The site on this target, a DnaA C-terminal domain-containing protein from Sphingomonadaceae, posed a problem of mixed chemistry. Its helices and loops set methionine, isoleucine and valine side chains among charged ones, so a nanobody had to cover nonpolar surface without leaving the neighboring charges cut off from water or a partner.

Target sequence: MDDLFPTQQIDRYASPQSLAEVTRAPVEVCKLIFEMGGCREGVEIIRSNARDMIVCEQRHAISWVARNYIGATFEQIGRALNLDHSVIVRSYARARLLRKMDPDFVDMSDRLSASVRRGTVQRTAARRGRL

Starting nanobody: QVQLQESGGGLVQPGGSLRLSCAASGRTSNIYFMSWFRQAPGKEREFVAVAFWRGNSTFYADSVQGRFTVSRDDAKNTVYLQMNSLKPEDTAVYYCAIAILSGYFIDDFYWGQGTQVTVSS

Predicted starting complex, target first:
């Protein structure tokens, strides 16, 4: 039996809010995905099954920032990234390793975490320069 | 600035084949990927296929998997889309796109003008 009203088609790539509605993931995590992807097409690639090294590292950074700075669960992050939560657990562990070993990954994940802080009430601006 | 030029579109019968080409010119250092999207009348633009530059990987939309093949020529900064077993639902304007990296973030993203593919009896 179909619904009495047709299900509205939502363009999940129109905005972080649209993605959050479709996936039932925190909008703040969806904002990270849009920040990294740069445009809807970049977001589509991040949420695809593409296995490119750069795409995978973007997913690792999103997972790490979402867990540490937003407090999202691995399941919530998985819904936002279109990945099973067990993949997110591994992605988070990989990000922790990359932060110890890869200065470019540190710069990427720091830049991404800074976008979270811009989305909140102004905090003390004592943190200038590298951390 | 990057310019993209698509070619190879046209009219073809169901079951037929076409090969699209897209050449990038201008400042093409640090290519992330080149990709194909399509838009049918009254529908949203949808992803078709992507060729990643550094990792040499490819990825396809489910609707074209097994029928379409994306390939590239690094020396010419050109991507190709071989379309086989074409169906009427493949009728669309096909757009080439290129993404340019700065670090891990997309710095620039460019679209071509598009090429019409019509699959009809």
């Amino acid at each position: 039996m179909d619904d009495l009203f047709p299900t509205q088609q939502i363009d999940r790539y129109a905005s972080p809010q649209s993605l959050a509605e479709v996936t039932r993931a925190p909008v703040e995590v969806c904002k990270l995905i849009f920040e990294m992807g740069g445009c809807r097409e970049g977001v589509e690639i991040i949420r695809s099954n593409a296995r490119d090294m750069i795409v995978c590292e973007q997913r690792h950074a999103i997972s790490w920032v979402a867990r540490n700075y937003i407090g999202a669960t691995f399941e919530q992050i998985g819904r936002a990234l279109n990945l099973d939560h067990s993949v997110i657990v591994r992605s988070y562990a990989r990000a922790r390793l990359l932060r110890k070993m890869d200065p470019d990954f540190v710069d990427m994940s720091d830049r991404l975490s800074a976008s979270v802080r811009r989305g909140t009430v102004q905090r003390t601006a004592a943190r200038r320069g590298r951390l | 600035q990057v310019q993209l030029q698509e070619s190879g579109g046209g009219l073809v019968q169901p079951g037929g084949s076409l090969r699209l080409s897209c050449a990038a010119s201008g400042r093409t250092s640090n290519i992330y990927f080149m990709s194909w999207f399509r838009q049918a009348p009254g529908k949203e633009r949808e992803f078709v296929a992507v060729a990643f530059w550094r990792g040499n990987s490819t990825f396809y939309a489910d609707s074209v998997q097994g029928r379409f093949t994306v390939s590239r020529d690094d020396a010419k900064n050109t991507v190709y889309l071989q379309m086989n077993s074409l169906k009427p639902e493949d009728t669309a304007v096909y757009y080439c796109a290129i993404a340019i990296l700065s670090g891990y973030f997309i710095d620039d993203f460019y679209w071509g003008q598009g090429t019409q593919v019509t699959v009809s009896s």

All structures and outcomes here were computed, and the verdicts describe predicted interface quality that no experiment has checked. Numbering is sequential along each chain and follows no antibody scheme.

The starting interface was largely aromatic. Binder Phe33, Phe47, Val50 and Phe52 gathered around target Ile45, while binder Phe37, Phe109 and Trp111 lay against target Glu41. From CDR3, Tyr104 and Phe105 both reached target Met108.

## Ile100Leu

Ile100Leu, in CDR3, made a far poorer predicted binder than the starting design. Ile100 had no consistent contact with the target, yet the mutant could not be placed on it with confidence. Lost contacts did not explain this, though the β-branched isoleucine may have supported the shape of the loop. The starting design remained the current lead.

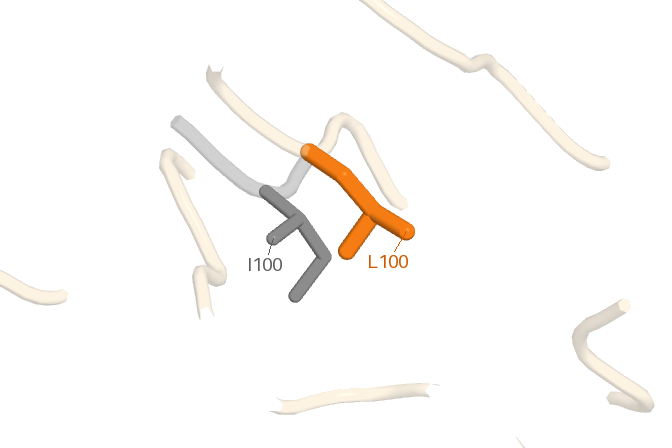
Ile100Leu has no target residue near enough to draw; in the close-ups, old side chains are gray, new ones orange and target residues blue. Only one of the repeated predictions is pictured each time, with dashes for its possible hydrogen bonds; the description keeps to bonds found in a majority of the models.

## Asp107Glu

Asp107Glu was predicted to stabilize the complex, and this mutant became the current lead. The CDR3 swap kept the negative charge and added one methylene. Neither side chain engaged the target steadily, so the contacts left the gain unexplained.

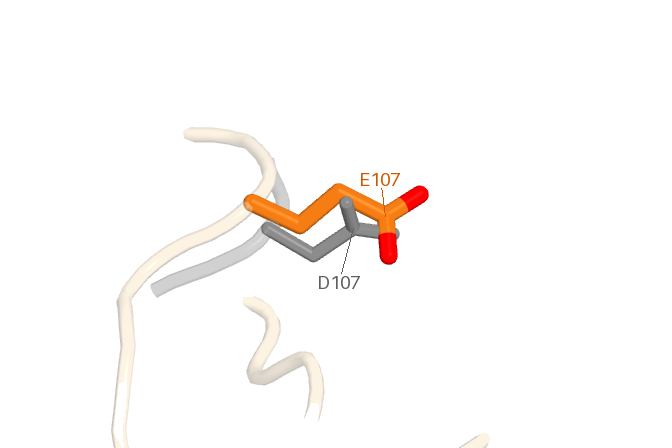
Asp107Glu, with no target residue within drawing range.

## Tyr104Thr

The CDR3 swap Tyr104Thr was expected to hurt badly and was dropped. The tyrosine had rested on target Ile54, Glu57, Asp104 and Met108, with a hydrogen bond to Glu57 and another from its backbone to target Gln58. With threonine, no reliable binding arrangement emerged. Such a short side chain probably could not span the surface that the ring had covered.

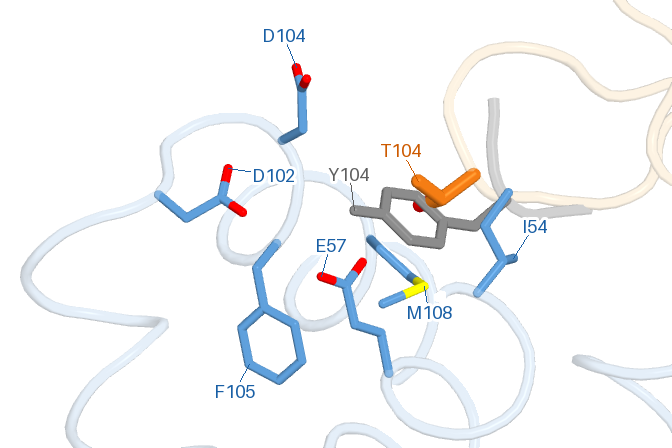
Tyr104Thr beside target Ile54, Glu57, Asp104 and Met108.

## Ile106Val

Ile106Val gave a better predicted binder and was carried forward. In CDR3, the isoleucine had only grazed target Gly37, Cys39 and Gly42. Valine sat against Gly37 and formed a backbone-to-backbone hydrogen bond with target Met36. Nearby, binder Phe105 added contacts with target Glu35 and Leu112, and the backbone of binder Ser102 bonded to target Arg111. The swap apparently let the loop settle closer to this glycine-rich stretch.

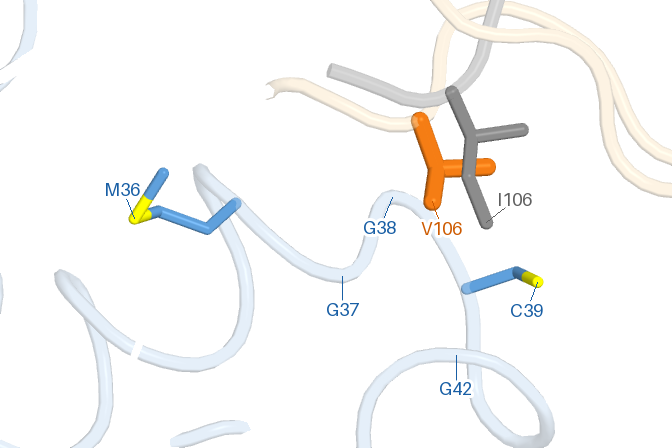
Ile106Val beside target Met36, Gly37, Gly38, Cys39 and Gly42.

## Val106Leu

Val106Leu left predicted binding about the same, so valine stayed. Leucine kept the backbone bond to target Met36 and spread across target Gly37, Gly38 and Cys39, while binder Ser102 lost its backbone bond to target Arg111. Since leucine is as large as isoleucine, the earlier gain probably reflected shape more than size.

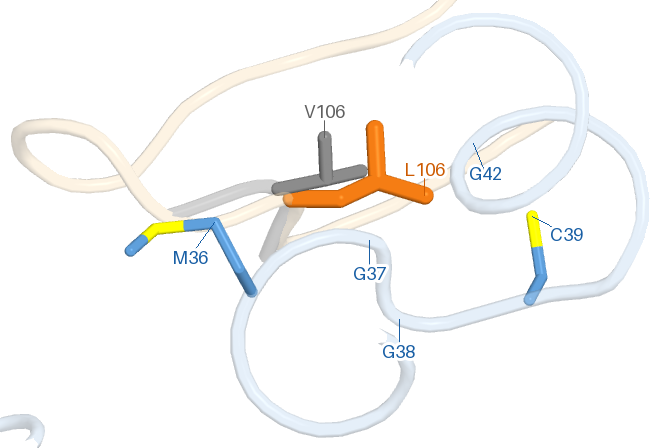
Val106Leu with target Met36, Gly37, Gly38, Cys39 and Gly42.

## Phe105Tyr

Phe105Tyr was predicted to destabilize the complex and was not kept. The CDR3 ring still touched target Glu35, Met36, Met108, Arg111 and Leu112, and tyrosine added hydrogen bonds to the backbone of Met108 and Leu112. Binder Ser102 lost its backbone bond to Arg111. The new bonds may not have repaid the cost of taking a hydroxyl out of water and fitting it into a largely nonpolar patch.

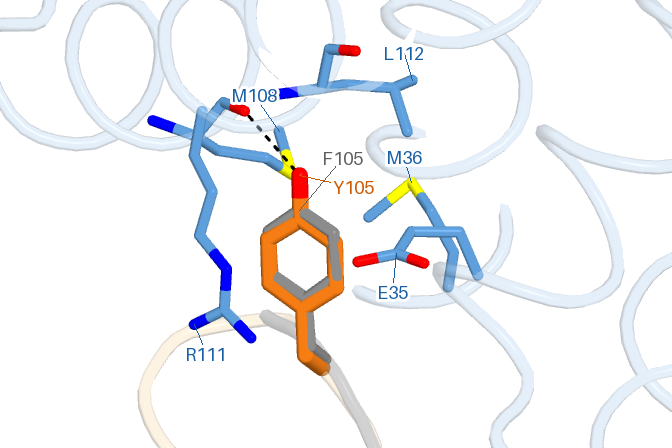
Phe105Tyr among target Glu35, Met36, Met108, Arg111 and Leu112.

## Tyr32Gly/Phe33Tyr

The CDR1 pair Tyr32Gly/Phe33Tyr was expected to help, and both swaps entered the current lead. Binder Tyr32 had leaned on target Ile54 and Val55 and hydrogen-bonded to target Gln58, whereas glycine merely brushed Ile54. Binder Tyr33 covered target Ile45 as phenylalanine had, and binder Ser102 gained a side-chain bond to target Arg111. Removing a bulky ring may have let the loops seat differently, but neither swap was tested alone, so neither could take the credit.

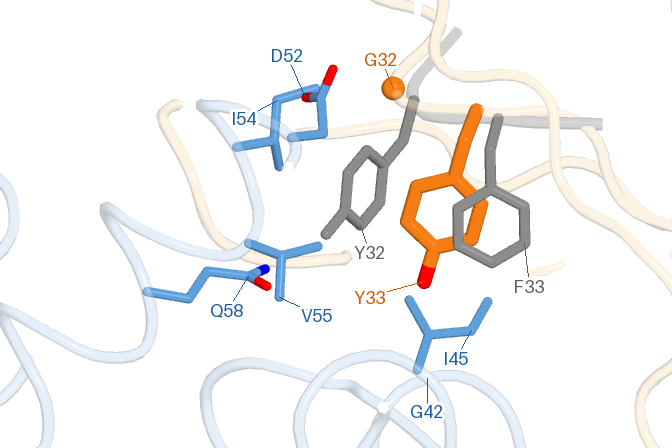
Tyr32Gly/Phe33Tyr near target Ile45, Ile54, Val55 and Gln58.

## Leu101Ile/Tyr104Phe

With Leu101Ile/Tyr104Phe in CDR3, predicted stability hardly moved, and the current lead stood. Binder Ile101 drew back from target Ile54, while Phe104 retained all of the tyrosine's contacts. Elsewhere, gains such as a salt bridge from binder Arg45 to target Glu41 came with losses, including the contact of binder Phe52 with target Ile45, and these may have offset each other.

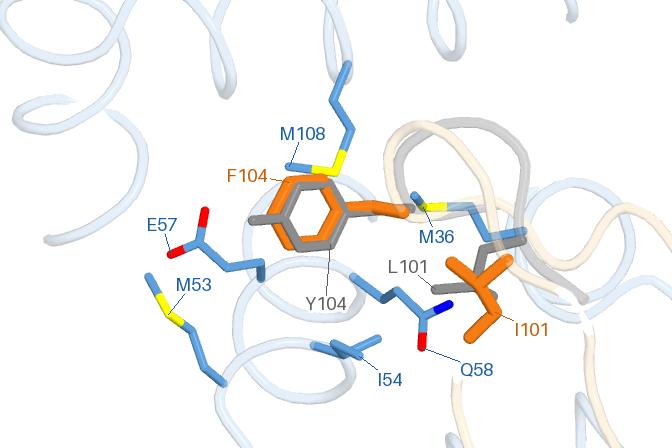
Leu101Ile/Tyr104Phe near target Ile54, Glu57, Gln58 and Met108.

## Gly32Phe/Val106Pro/Glu107Val

The triple mutant Gly32Phe/Val106Pro/Glu107Val was a poorer predicted binder and was set aside. Binder Phe32 restored packing against target Ile54 and Val55, and Val107 made no lasting contact. Pro106 touched target Met36 and Gly37 but lost the backbone bond to Met36, consistent with proline having no amide hydrogen. Binder Leu101 also left Ile54, and Ser102 lost both bonds to target Arg111. Proline was a plausible cause, although the three effects could not be separated.

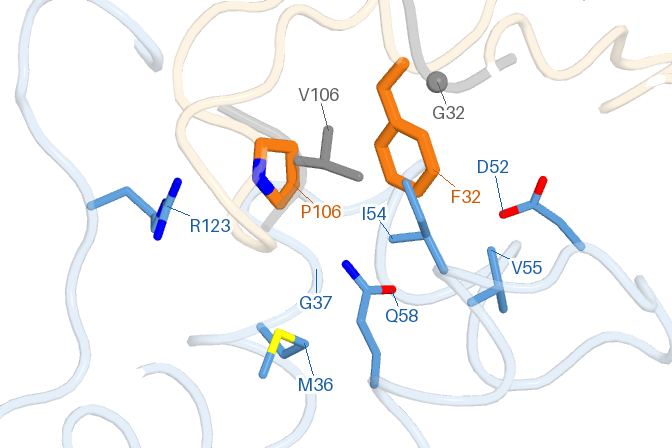
Gly32Phe and Val106Pro with target Met36, Gly37, Ile54 and Val55.

## Leu101Ile

On its own, Leu101Ile was expected neither to help nor to hurt, and leucine was retained. Packing against target Ile54 dwindled to a light touch. Binder Phe59 traded target Ser48 for Arg51, binder Phe52 left target Ile45, and binder Ser102 lost its backbone bond to target Arg111. The interface seemed able to absorb these small shifts.

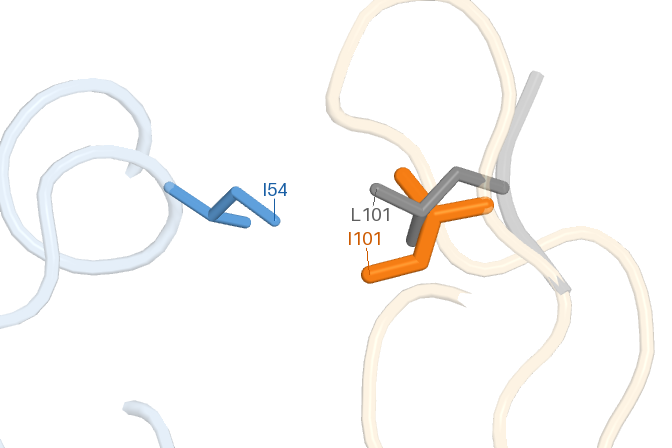
Leu101Ile next to target Ile54.

## Tyr104Phe

Tyr104Phe alone yielded a comparable predicted binder and did not replace the current lead. Phenylalanine lay on target Ile54, Glu57 and Met108 and kept the backbone bond to target Gln58. Set against the threonine result, this suggested that the ring mattered and its hydroxyl was dispensable.

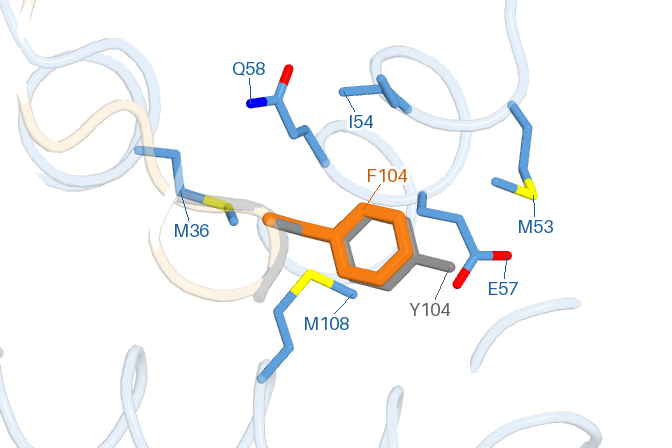
Tyr104Phe beside target Ile54, Glu57, Gln58 and Met108.

## Ser102Arg

Ser102Arg had little predicted effect and was not adopted. The CDR3 serine's two hydrogen bonds to target Arg111 gave way to a close approach of two positive charges, while binder Arg45 gained a salt bridge to target Glu41. Either that bridge compensated or the serine's bonds had contributed little.

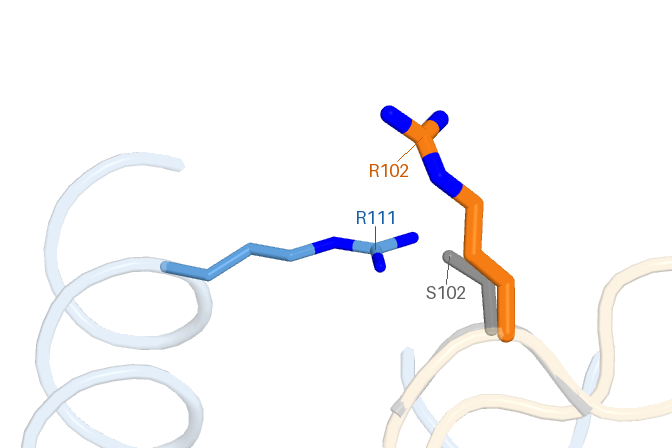
Ser102Arg next to target Arg111.

## Asn56Gly

Predicted binding was essentially unchanged by Asn56Gly in CDR2, so asparagine stayed. It had no regular partner on the target, and glycine only skimmed target Asp52, as would be expected of a position at the rim of the interface.

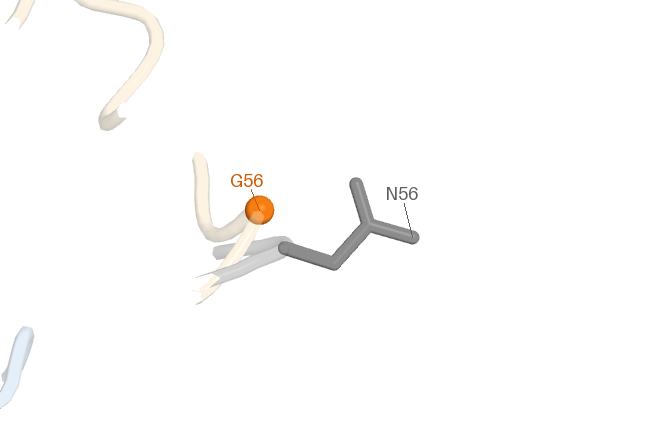
Asn56Gly, with no target residue close enough to show.

## Ser57His/Ser102Trp/Phe105Trp

Ser57His/Ser102Trp/Phe105Trp was predicted to destabilize the complex severely and was discarded. In CDR2, His57 replaced a hydrogen bond to target Asp52 with simple packing, and in CDR3, Trp102 did the same to both bonds with target Arg111. Binder Trp105 lost target Met108 but kept its other neighbors. A salt bridge from binder Arg45 to target Glu41 did not rescue the mutant. Three larger side chains may have crowded the interface, but no single one could be blamed.

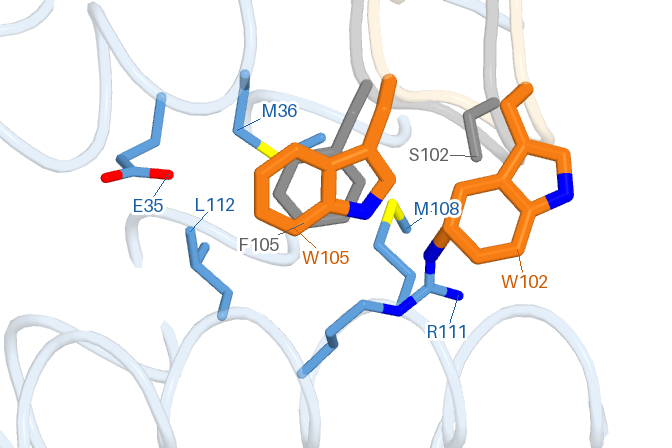
Ser102Trp and Phe105Trp with target Glu35, Met36, Met108, Arg111 and Leu112.

## Tyr104Trp

Tyr104Trp came out level with the current lead in predicted binding and was not taken up. The indole kept target Ile54 and Met108 and exchanged target Glu57 for Met53, which binder Arg54 now also contacted. The backbone bond to target Gln58 survived, so this position appeared to have room for a larger ring.

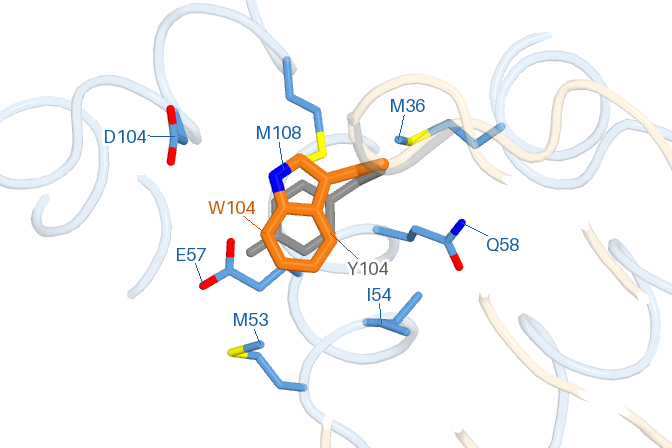
Tyr104Trp among target Met53, Ile54, Glu57, Gln58 and Met108.

## Arg54Gly/Tyr104Phe/Asp108Ser

Arg54Gly/Tyr104Phe/Asp108Ser produced a better predicted binder, which became the current lead. In CDR2, Gly54 touched the target only lightly, as arginine had, but neighboring Gly55 gained a backbone hydrogen bond to target Asp52. Binder Phe104 added target Met53 to its contacts, and binder position 108 had no steady partner before or after. Because Tyr104Phe alone had been neutral, the gain probably required one or both of the other swaps. Glycine's flexibility may have let CDR2 turn toward Asp52.

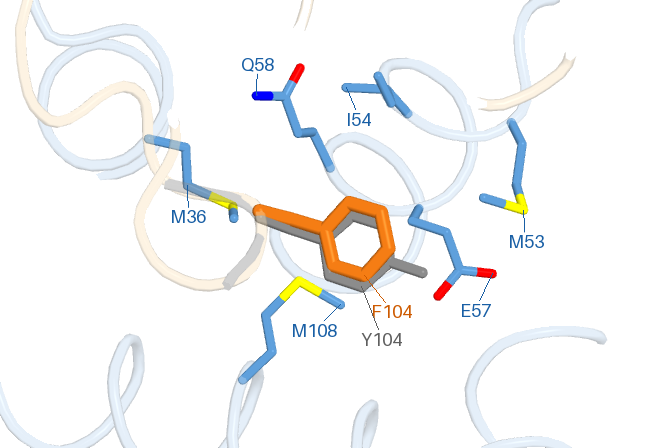
The Tyr104Phe swap with target Met53, Ile54, Glu57, Gln58 and Met108.

## Phe104Trp

Phe104Trp made no appreciable difference to predicted stability, and phenylalanine remained. Both rings covered target Met53, Ile54, Glu57 and Met108, with the same backbone bond to target Gln58. The extra bulk found no new partner.

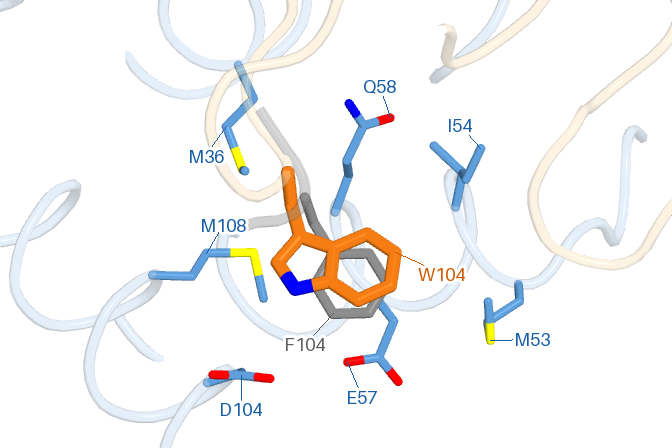
Phe104Trp beside target Met53, Ile54, Glu57, Gln58 and Met108.

## Tyr33Ile/Gly103Gln

Tyr33Ile/Gly103Gln was expected to hurt greatly and was rejected. In CDR1, Ile33 scarcely reached target Ile45, which the ring had covered. In CDR3, Gln103 hydrogen-bonded to target Arg111 and Glu107 formed a salt bridge with it, but Ser102 lost its side-chain bond there. Binder Gly55 also lost its bond to target Asp52. Uncovering Ile45, restricting the loop by replacing a glycine, or both could have outweighed the new polar contacts.

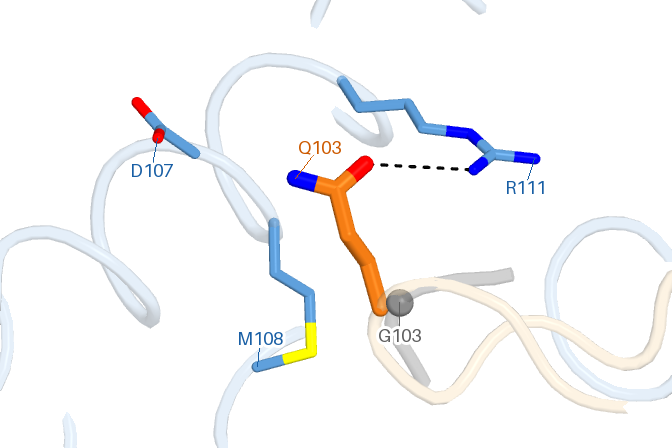
Gly103Gln near target Asp107, Met108 and Arg111.

## The final design and what the target favored

The best design overall was Tyr32Gly/Phe33Tyr/Arg54Gly/Tyr104Phe/Ile106Val/Asp107Glu/Asp108Ser. It was a far better predicted binder than the starting nanobody, with a confidently modelled interface.

Final sequence: QVQLQESGGGLVQPGGSLRLSCAASGRTSNIGYMSWFRQAPGKEREFVAVAFWGGNSTFYADSVQGRFTVSRDDAKNTVYLQMNSLKPEDTAVYYCAIAILSGFFVESFYWGQGTQVTVSS

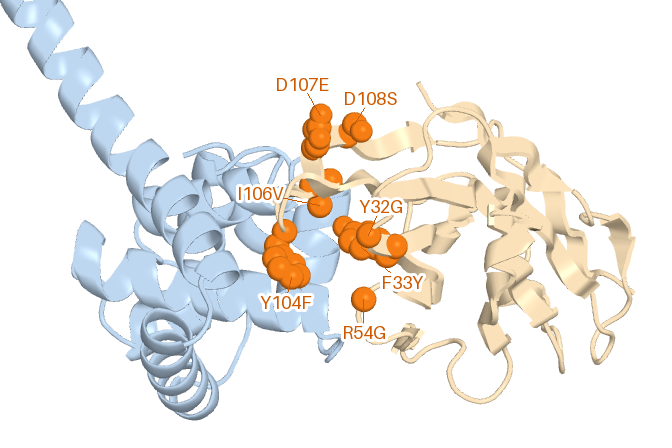
The whole final complex, with the target pale blue, the binder pale orange and side chains that differ from the start as orange spheres.

The predictions favored an interface carried by aromatic rings. Binder position 104 accepted phenylalanine, tyrosine or tryptophan over target Ile54 and Met108, while position 105 did best as phenylalanine against target Met36, Met108 and Leu112. Binder Tyr33 and Phe52 covered target Ile45, binder Phe59 lay along target Ser48 to Ala50, and binder Phe37, Phe109 and Trp111 flanked target Glu41. Of these last six positions, only 33 was varied.

Around the rings, the predictions favored a close approach of the binder's backbone, with valine or leucine at 106 bonding to target Met36. The best design also set Gly55 and Ser57 against target Asp52 and Ser102 against target Arg111. Glycines at binder positions 32 and 54 were favored only as parts of combined swaps, while Ile100 and Glu107 were preferred without any steady target contact.

The predictions argued against leucine at binder position 100, threonine at 104 and tyrosine at 105. They also disfavored the combinations that put proline at 106, enlarged 57, 102 and 105 together, or replaced both the ring at 33 and the glycine at 103. Added hydrogen bonds and salt bridges were not, by themselves, a dependable sign of better predicted binding.